Designing a minibinder against an Atopobiaceae amidase

The site on this N-acetylmuramoyl-L-alanine amidase from Atopobiaceae posed a problem of mixed chemistry. Nonpolar side chains lay among charged and polar groups on helices and strands, so a binder had to cover greasy surface without stranding groups that need water or a hydrogen-bond partner. Every structure and outcome described here was computed, and none was measured.

The target, possibly one domain of the enzyme: MNVHYSTGRFGQSISKIVIHHNVGNLTTETIYSTWQTRAASAHYQVEANGTVGQLVLDSNTAWHAGNWTINTQSIGIEHADYKDGNGQWRMTEATINSGARLVAALCLQYSLGRPQWGVNVVGHNECVSTECPASLAVGGSQHDEYITKAQEWYDKLSKI

The 70-residue starting binder: MEELAKELSEKFGVEVKIQGEYSVNLYKENKHILLFIFGKAIMVFKMNKEAYELDDEIREFLEEKGYKVY

The two are predicted to dock like this:
């Protein structure tokens, strides 16, 4: 991203990962274009085929959580989704697996500990009043699958 | 991990940053190319299109050294 992020972390350390959904089946290129005209960003996009794109370097502050303090202390991950035949938001299995892999990797990279929702991984709706991240939110249809996969990937790689 | 990071840097012409106990990050022209997690196995994340061009070569290099790469 060349706009709509802030350089540096303003003296804060990364302590948290915030989970978002696209409200659509977006690619890294399409969400980049969207954010050229909207004052928002995130660090990562996970596409429906599982491809990961980075839009903001981890060392910089993305504008994703709707709370400046959380923005300075967190990594924002966006996920492509779609409406199913019942009108409910869902993610592909490729998106879930890749998002969970990325959460595990970031927890290891920044020494956040084992992925634990409500501690080092939170939904956007836990930062501000929003329906985001829909199927991945606590009580959402894919929430348990997502956090369990993140924990499984972490445990597979952790030396402890 | 330092020796492997050095070999990757020299072989592929990339900047390497080691972060914490697990992470080796590769950059080219200030772009984040790859993230490696060196744990009980290796996890690799391709961060952009340049990484996809290197994927087969890097995976083969690591597998030749006996690593399991996810």
């Amino acid at each position: 991203m060349n706009v709509h992020y802030s350089t540096g972390r303003f003296g804060q350390s990364i302590s948290k990962i915030v989970i978002h959904h696209n409200v659509g089946n977006l690619t890294t290129e399409t969400i980049y274009s969207t954010w050229q005209t909207r004052a928002a960003s995130a660090h990562y996009q996970v596409e429906a085929n599982g491809t990961v794109g980075q839009l903001v370097l981890d060392s910089n502050t993305a504008w994703h959580a709707g709370n400046w303090t959380i923005n300075t202390q967190s990594i924002g991950i966006e996920h492509a989704d779609y409406k199913d035949g019942n009108g409910q938001w869902r993610m592909t299995e490729a998106t879930i697996n890749s998002g969970a892999r990325l959460v595990a990797a970031l927890c290891l990279q920044y020494s956040l500990g084992r992925p634990q929702w409500g501690v080092n991984v939170v939904g956007h709706n836990e930062c501000v009043s929003t329906e985001c991240p829909a199927s991945l939110a606590v009580g959402g249809s894919q929430h348990d699958e997502y956090i369990t996969k993140a924990q499984e990937w972490y445990d597979k790689l952790s030396k402890i | 991990m330092e020796e492997l990071a050095k070999e990757l840097s020299e072989k592929f012409g990339v900047e390497v940053k080691i972060q914490g106990e697990y992470s080796v990050n590769l950059y080219k022209e200030n772009k984040h190319i790859l993230l490696f997690i060196f744990g009980k196995a290796i996890m690799v994340f391709k961060m952009n299109k340049e990484a996809y061009e290197l994927d087969d070569e890097i995976r083969e290099f690591l597998e030749e050294k006996g690593y399991k790469v996810y």

Initially, binder Phe45 lay against target Val52, Arg101, Leu102 and Ala105, while binder Met43 and Tyr70 both met target Trp153. Binder Ser23 and Asn25 hydrogen-bonded to target Gln109. Each trial was made from and compared with the parent sequence, meaning the best design so far.

Trial 1. Mutating binder Asn25 to Ser, Phe45 to Arg and Lys46 to Ser weakened predicted binding, and no reliable placement emerged. Arginine put a charge where Phe45, on the fourth strand, had covered largely nonpolar surface. That was a plausible cause, but Asn25's hydrogen bond was also at stake.

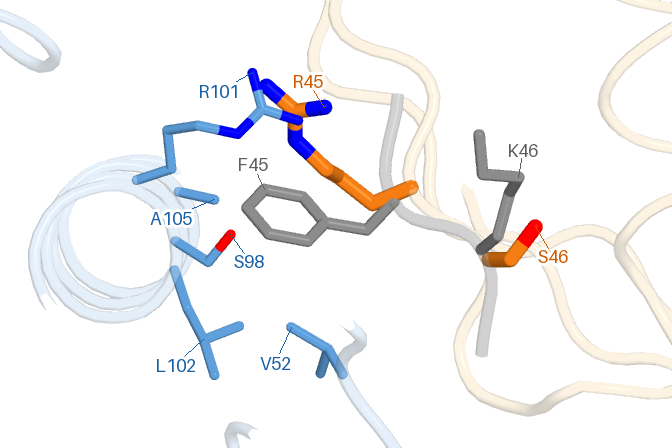
Phe45 to Arg and Lys46 to Ser, overlaid on the parent pose, with old side chains gray, new ones orange and target residues, including Val52, Arg101 and Leu102, blue. Dashes in these pictures mark polar contacts in a single prediction; the text counts only contacts that most of the models share.

Trial 2. With Tyr70 changed to Gln, computed binding went down sharply. The binder's terminal ring had rested against target Trp153 and Lys156. Glutamine probably offered too little nonpolar surface to replace it, although the variant's position was uncertain.

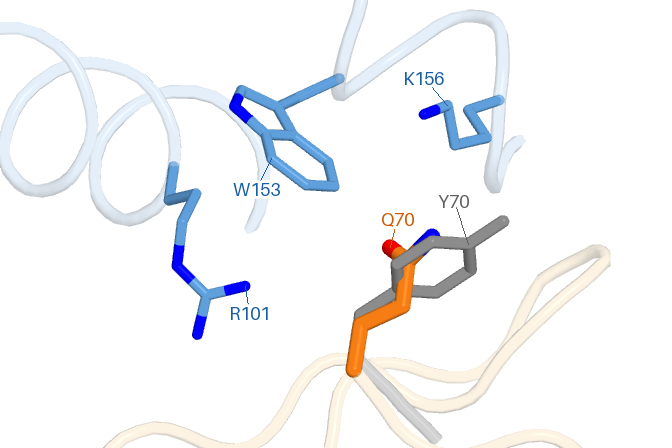
Tyr70 to Gln, overlaid near target Arg101, Trp153 and Lys156.

Trial 3. Gly20 to Ala, Leu34 to Asp and Tyr70 to Phe together improved the modelled interface and were carried forward. The binder shifted: Phe70 kept tyrosine's partners, added target Leu157 and Ile160, and hydrogen-bonded through its backbone to target Arg101. Binder Ala20 met target Gln109, as did binder Tyr22, which left target Leu108, Ser158 and Lys159. Binder Phe36 gained target Ala105, while binder Asp34 made no consistent contact. Losing the hydroxyl may have suited the ring's nonpolar surroundings, but no mutation could be credited alone.

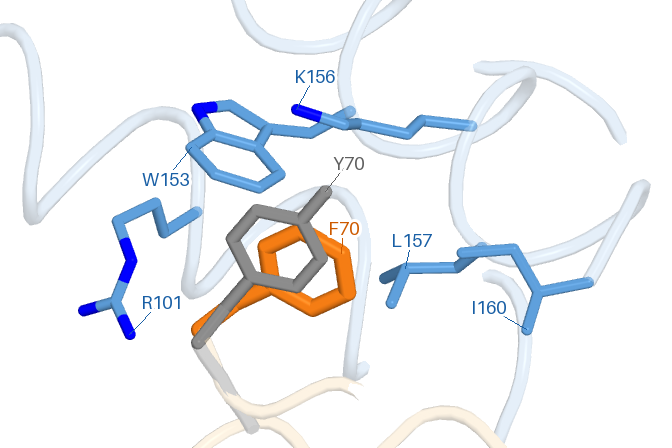
Tyr70 to Phe among target Arg101, Trp153, Lys156, Leu157 and Ile160.

Trial 4. The combination of Glu21 to Leu, Phe36 to Tyr and Phe45 to Ile greatly underperformed in silico and could not be placed reliably. Phe36, on the binder's third strand, had covered target Ala105, Leu106 and Gln109. A hydroxyl there, or the loss of the flat ring at 45, may have spoiled the fit.

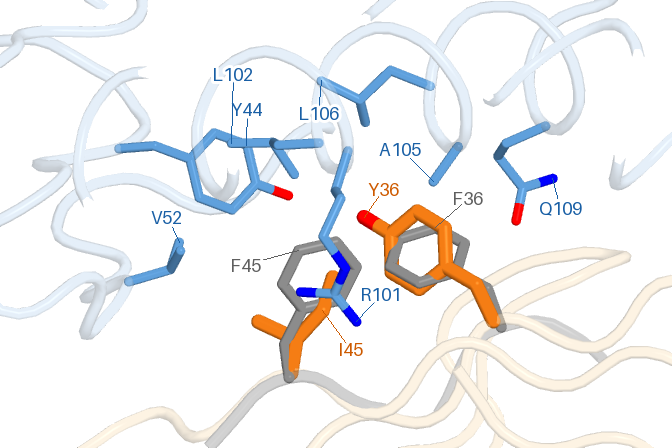
Phe45 to Ile and Phe36 to Tyr, overlaid near target Val52, Ala105 and Leu106.

Trial 5. Predicted binding after Lys40 to Asp, Met43 to Tyr and Phe45 to Ala was much weaker, with no dependable pose. Binder Met43 had fitted against target Arg101, Trp153 and Leu157. Tyrosine may have crowded that spot while alanine left the neighboring patch uncovered.

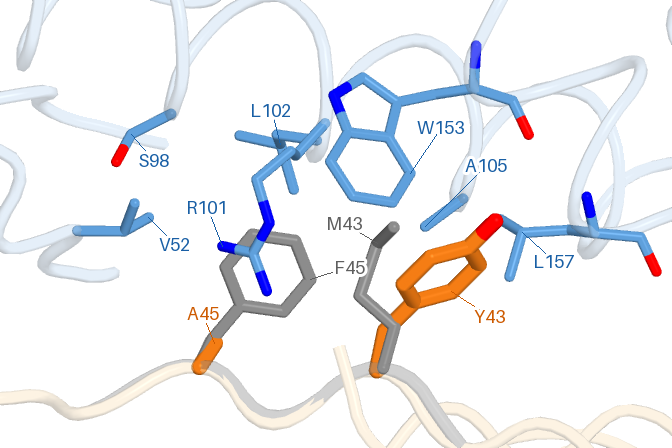
Met43 to Tyr and Phe45 to Ala, overlaid near target Arg101, Leu102 and Trp153.

Trial 6. His32 to Asn was expected to hurt badly. This third-strand residue had hydrogen-bonded to target Gln54 at the start but had no steady partner in the parent sequence, so its contacts did not explain the result.

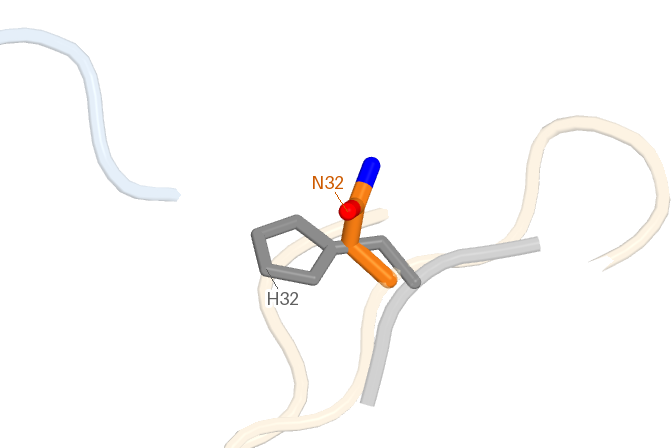
His32 to Asn on the parent pose, with no target residue close enough to draw.

Trial 7. Shortening Gln19 to Asn on the first strand lowered computed binding. Glutamine had grazed target Tyr44 and Gln54, whereas asparagine grazed Gln54 and Leu57. Elsewhere, target Gln109 lost its contact with binder Ala20 and its bond to the backbone of binder Tyr22, and binder Phe38 traded target Leu157 for Gln109. The cost may therefore have been indirect.

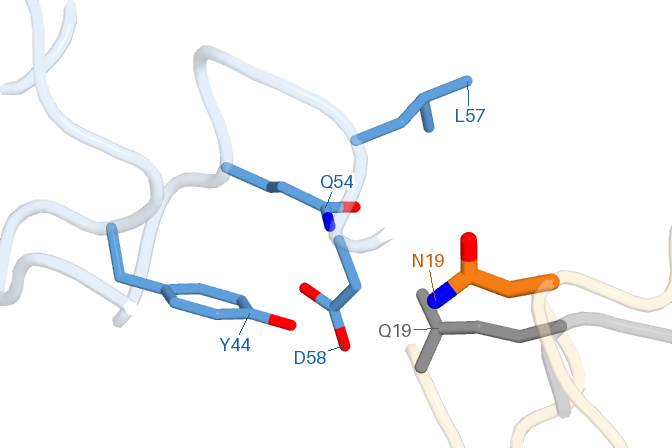
Gln19 to Asn beside target Tyr44, Gln54, Leu57 and Asp58.

Trial 8. With Phe36 to Gln, Lys46 to Asn and Lys68 to Leu, the modelled interface deteriorated severely and its geometry became uncertain. A polar amide was probably a poor substitute for the ring over target Ala105 and Leu106, though the other mutations could also have contributed.

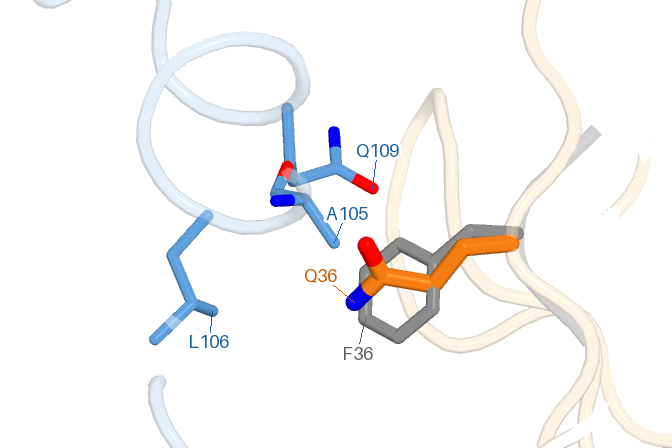
Phe36 to Gln, overlaid near target Ala105, Leu106 and Gln109.

Trial 9. Gln19 to Ile, Phe38 to Ser and Met43 to Glu made predicted binding far weaker, leaving no convincing pose. Binder Phe38 had covered target Ala105, Leu108 and Leu157, sharing the last with binder Met43. Shrinking one and charging the other likely undermined this nonpolar cluster.

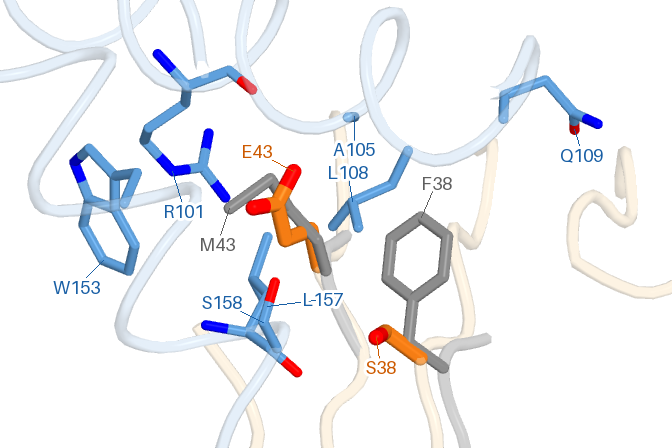
Met43 to Glu and Phe38 to Ser, overlaid near target Leu108, Trp153 and Leu157.

Trial 10. Ala41 to Gly underperformed by a wide margin in silico, and its placement was doubtful. The binder's alanine had touched target Ile160. Glycine removed its methyl group and may also have loosened the fourth strand.

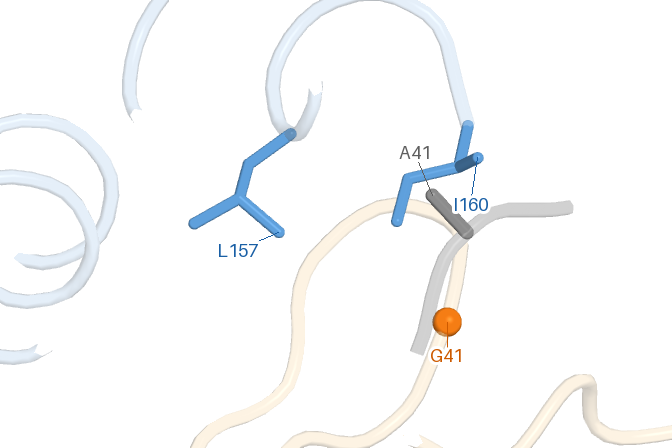
Ala41 to Gly beside target Leu157 and Ile160.

Trial 11. Changing Lys68 to Met sent computed binding steeply down, with no trustworthy pose. This fifth-strand lysine had leaned on target Ile160. Methionine could in principle do likewise, so that contact left the loss unexplained.

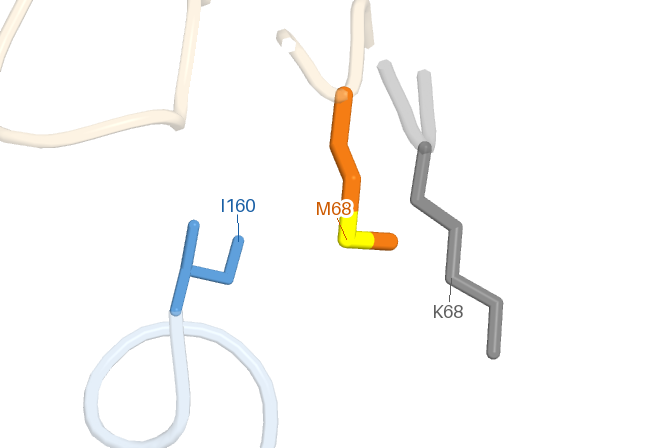
Lys68 to Met beside target Ile160.

Trial 12. Ser23 to Asn, Phe38 to Glu and Lys40 to Gln were together expected to hurt greatly, and the complex was poorly defined. Binder Ser23 had bonded to target Gln109 through both backbone and side chain. Asparagine may have disturbed that geometry, while glutamate brought a charge toward the target's leucines.

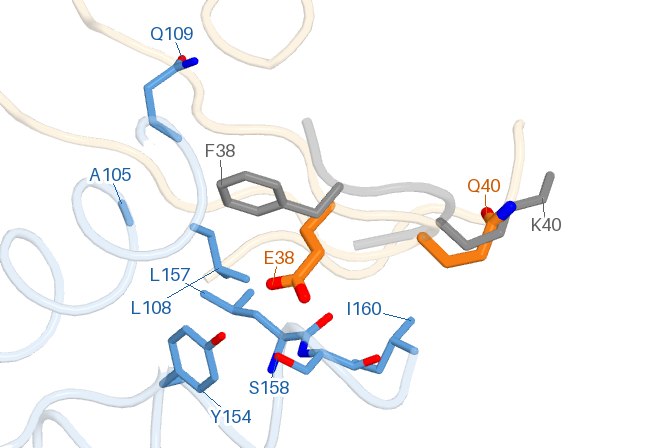
Phe38 to Glu and Lys40 to Gln, overlaid near target Leu108, Leu157 and Ile160.

Trial 13. Phe38 to Tyr alone gave much weaker predicted binding and no reliable placement. The only addition was a hydroxyl, suggesting that the patch formed by target Ala105, Leu108 and Leu157 lacked either room or a polar partner for it.

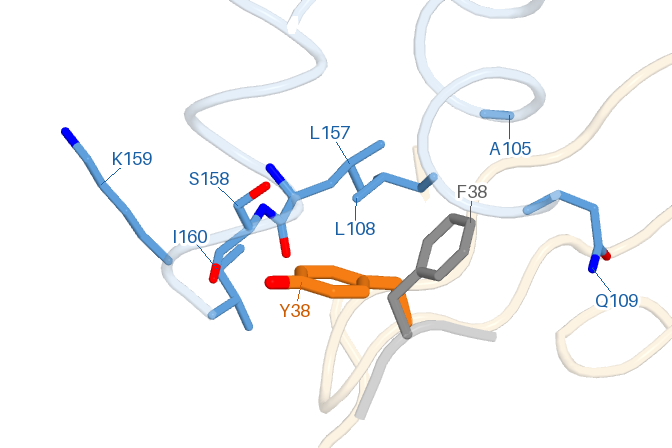
Phe38 to Tyr, overlaid near target Ala105, Leu108 and Leu157.

Trial 14. After Glu21 to Ile, Tyr22 to Glu and Phe70 to Ile, the modelled interface deteriorated greatly, leaving the new contacts uncertain. Two binder rings went at once, one from target Gln109 and the other from the patch around target Trp153. Either loss could have mattered.

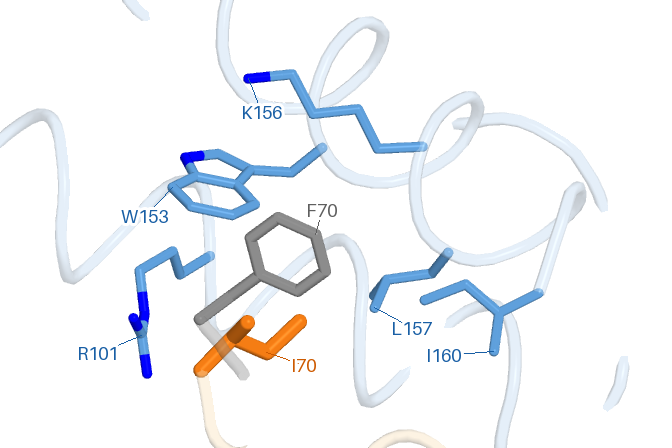
Phe70 to Ile near target Trp153, Lys156, Leu157 and Ile160.

Trial 15. Phe38 to Ser, now on its own, lowered computed binding. Serine only brushed target Leu108, Leu157 and Ile160, and no longer reached Ala105. The penalty was milder than tyrosine's, perhaps because a gap was easier to tolerate than an oversized, polar-tipped ring.

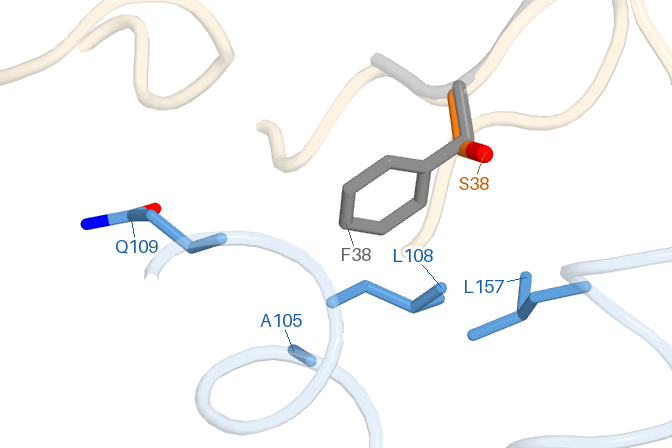
Phe38 to Ser beside target Ala105, Leu108, Gln109 and Leu157.

Trial 16. A variant carrying Tyr22 to Gln, Met43 to Val and Phe70 to Arg heavily underperformed in silico, with no clear binding position. Binder Met43 and Phe70 had both covered target Trp153 and Leu157. Valine's shorter reach and arginine's charge probably suited that surface poorly.

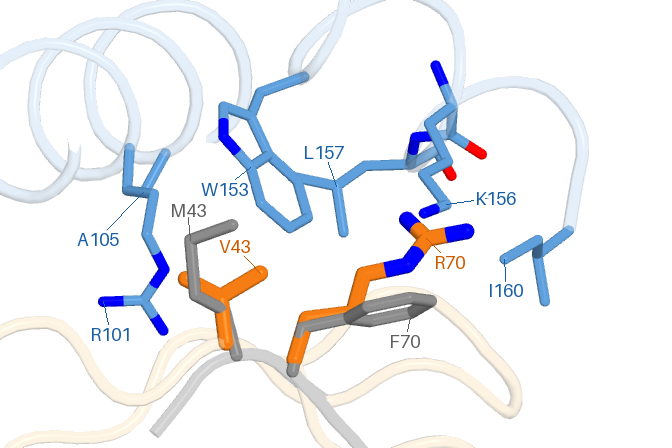
Phe70 to Arg and Met43 to Val, overlaid near target Arg101, Trp153 and Leu157.

Trial 17. Lys46 to Leu made predicted binding much stronger and entered the parent sequence. Lysine had only skimmed target Thr51 and Val52. Leu46 formed a backbone-to-backbone hydrogen bond with that valine, and Tyr52 on the binder's second helix gained a hydrogen bond to target Thr51. Since lysine has the same backbone groups, leucine presumably acted indirectly, perhaps by helping the fourth strand settle against the target's strand.

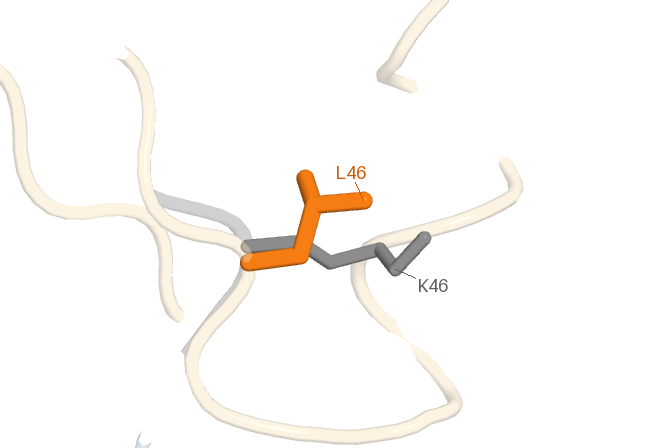
Lys46 to Leu, with no target residue close enough to draw.

Trial 18. Met47 to Ile brought computed binding far down and left the pose in doubt. This binder loop residue had stretched across target Tyr44, Val52, Gly53 and Gln54. Isoleucine, shorter and branched near the backbone, probably could not follow that contour.

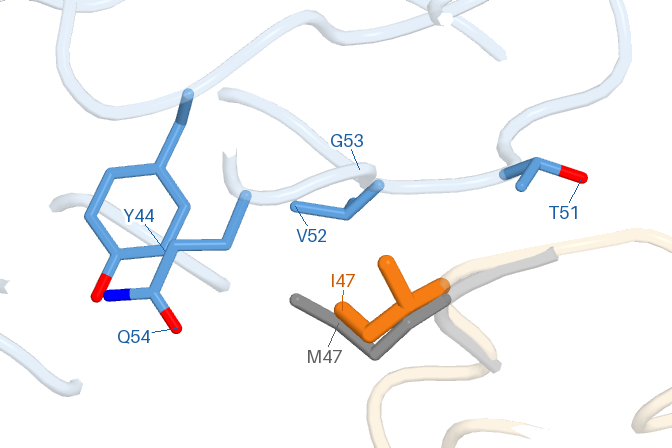
Met47 to Ile, overlaid near target Tyr44, Val52, Gly53 and Gln54.

Trial 19. Met43 to Asp, Met47 to Tyr and Asn48 to Thr were expected to hurt severely, and no credible placement emerged. Binder Asn48 had scarcely reached target Thr51, so exchanging two flexible, well-packed methionines for a charge and a rigid ring seemed the likelier cause.

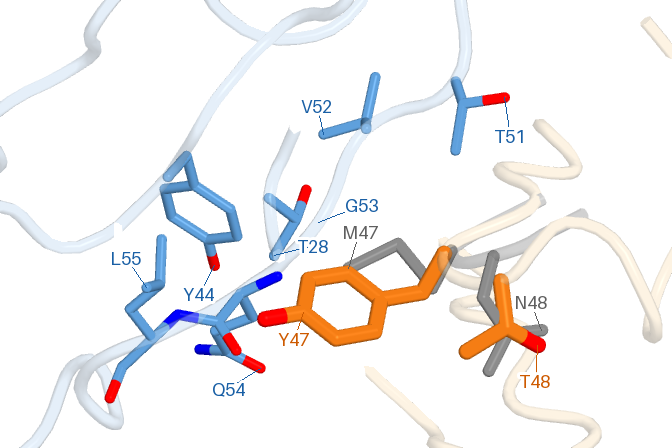
Met47 to Tyr and Asn48 to Thr, overlaid near target Tyr44, Thr51 and Gln54.

The best design came from trial 17 and carried Gly20 to Ala, Leu34 to Asp, Lys46 to Leu and Tyr70 to Phe. Its interface was modelled with confidence, and its predicted binding was far stronger than that of the starting binder.

Its sequence: MEELAKELSEKFGVEVKIQAEYSVNLYKENKHIDLFIFGKAIMVFLMNKEAYELDDEIREFLEEKGYKVF

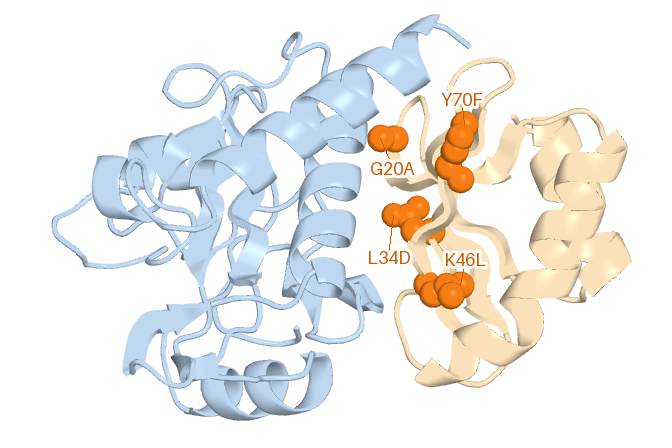
The whole final complex, with the target pale blue, the binder pale orange and side chains that differ from the start as orange spheres.

The predictions favored a closely fitted nonpolar face on the binder: phenylalanines at 36, 38 and 45 around target Ala105, Met43 and Phe70 against target Trp153 and Leu157, and flexible Met47 over the target's strands. They also favored binder Ala41 and Lys68 beside target Ile160, and Leu46 with its backbone bonded to target Val52. Further backbone hydrogen bonds linked binder Tyr22 and Ser23 to target Gln109, and binder Val44 and Phe70 to target Arg101. The case for binder positions 36, 43 and 45 was less direct, since they changed only alongside others. The predictions argued against putting charged or polar groups on the nonpolar face, shrinking or branching its side chains, adding even a hydroxyl to Phe38, or assuming that a binder residue without steady contacts, such as His32, was free to change.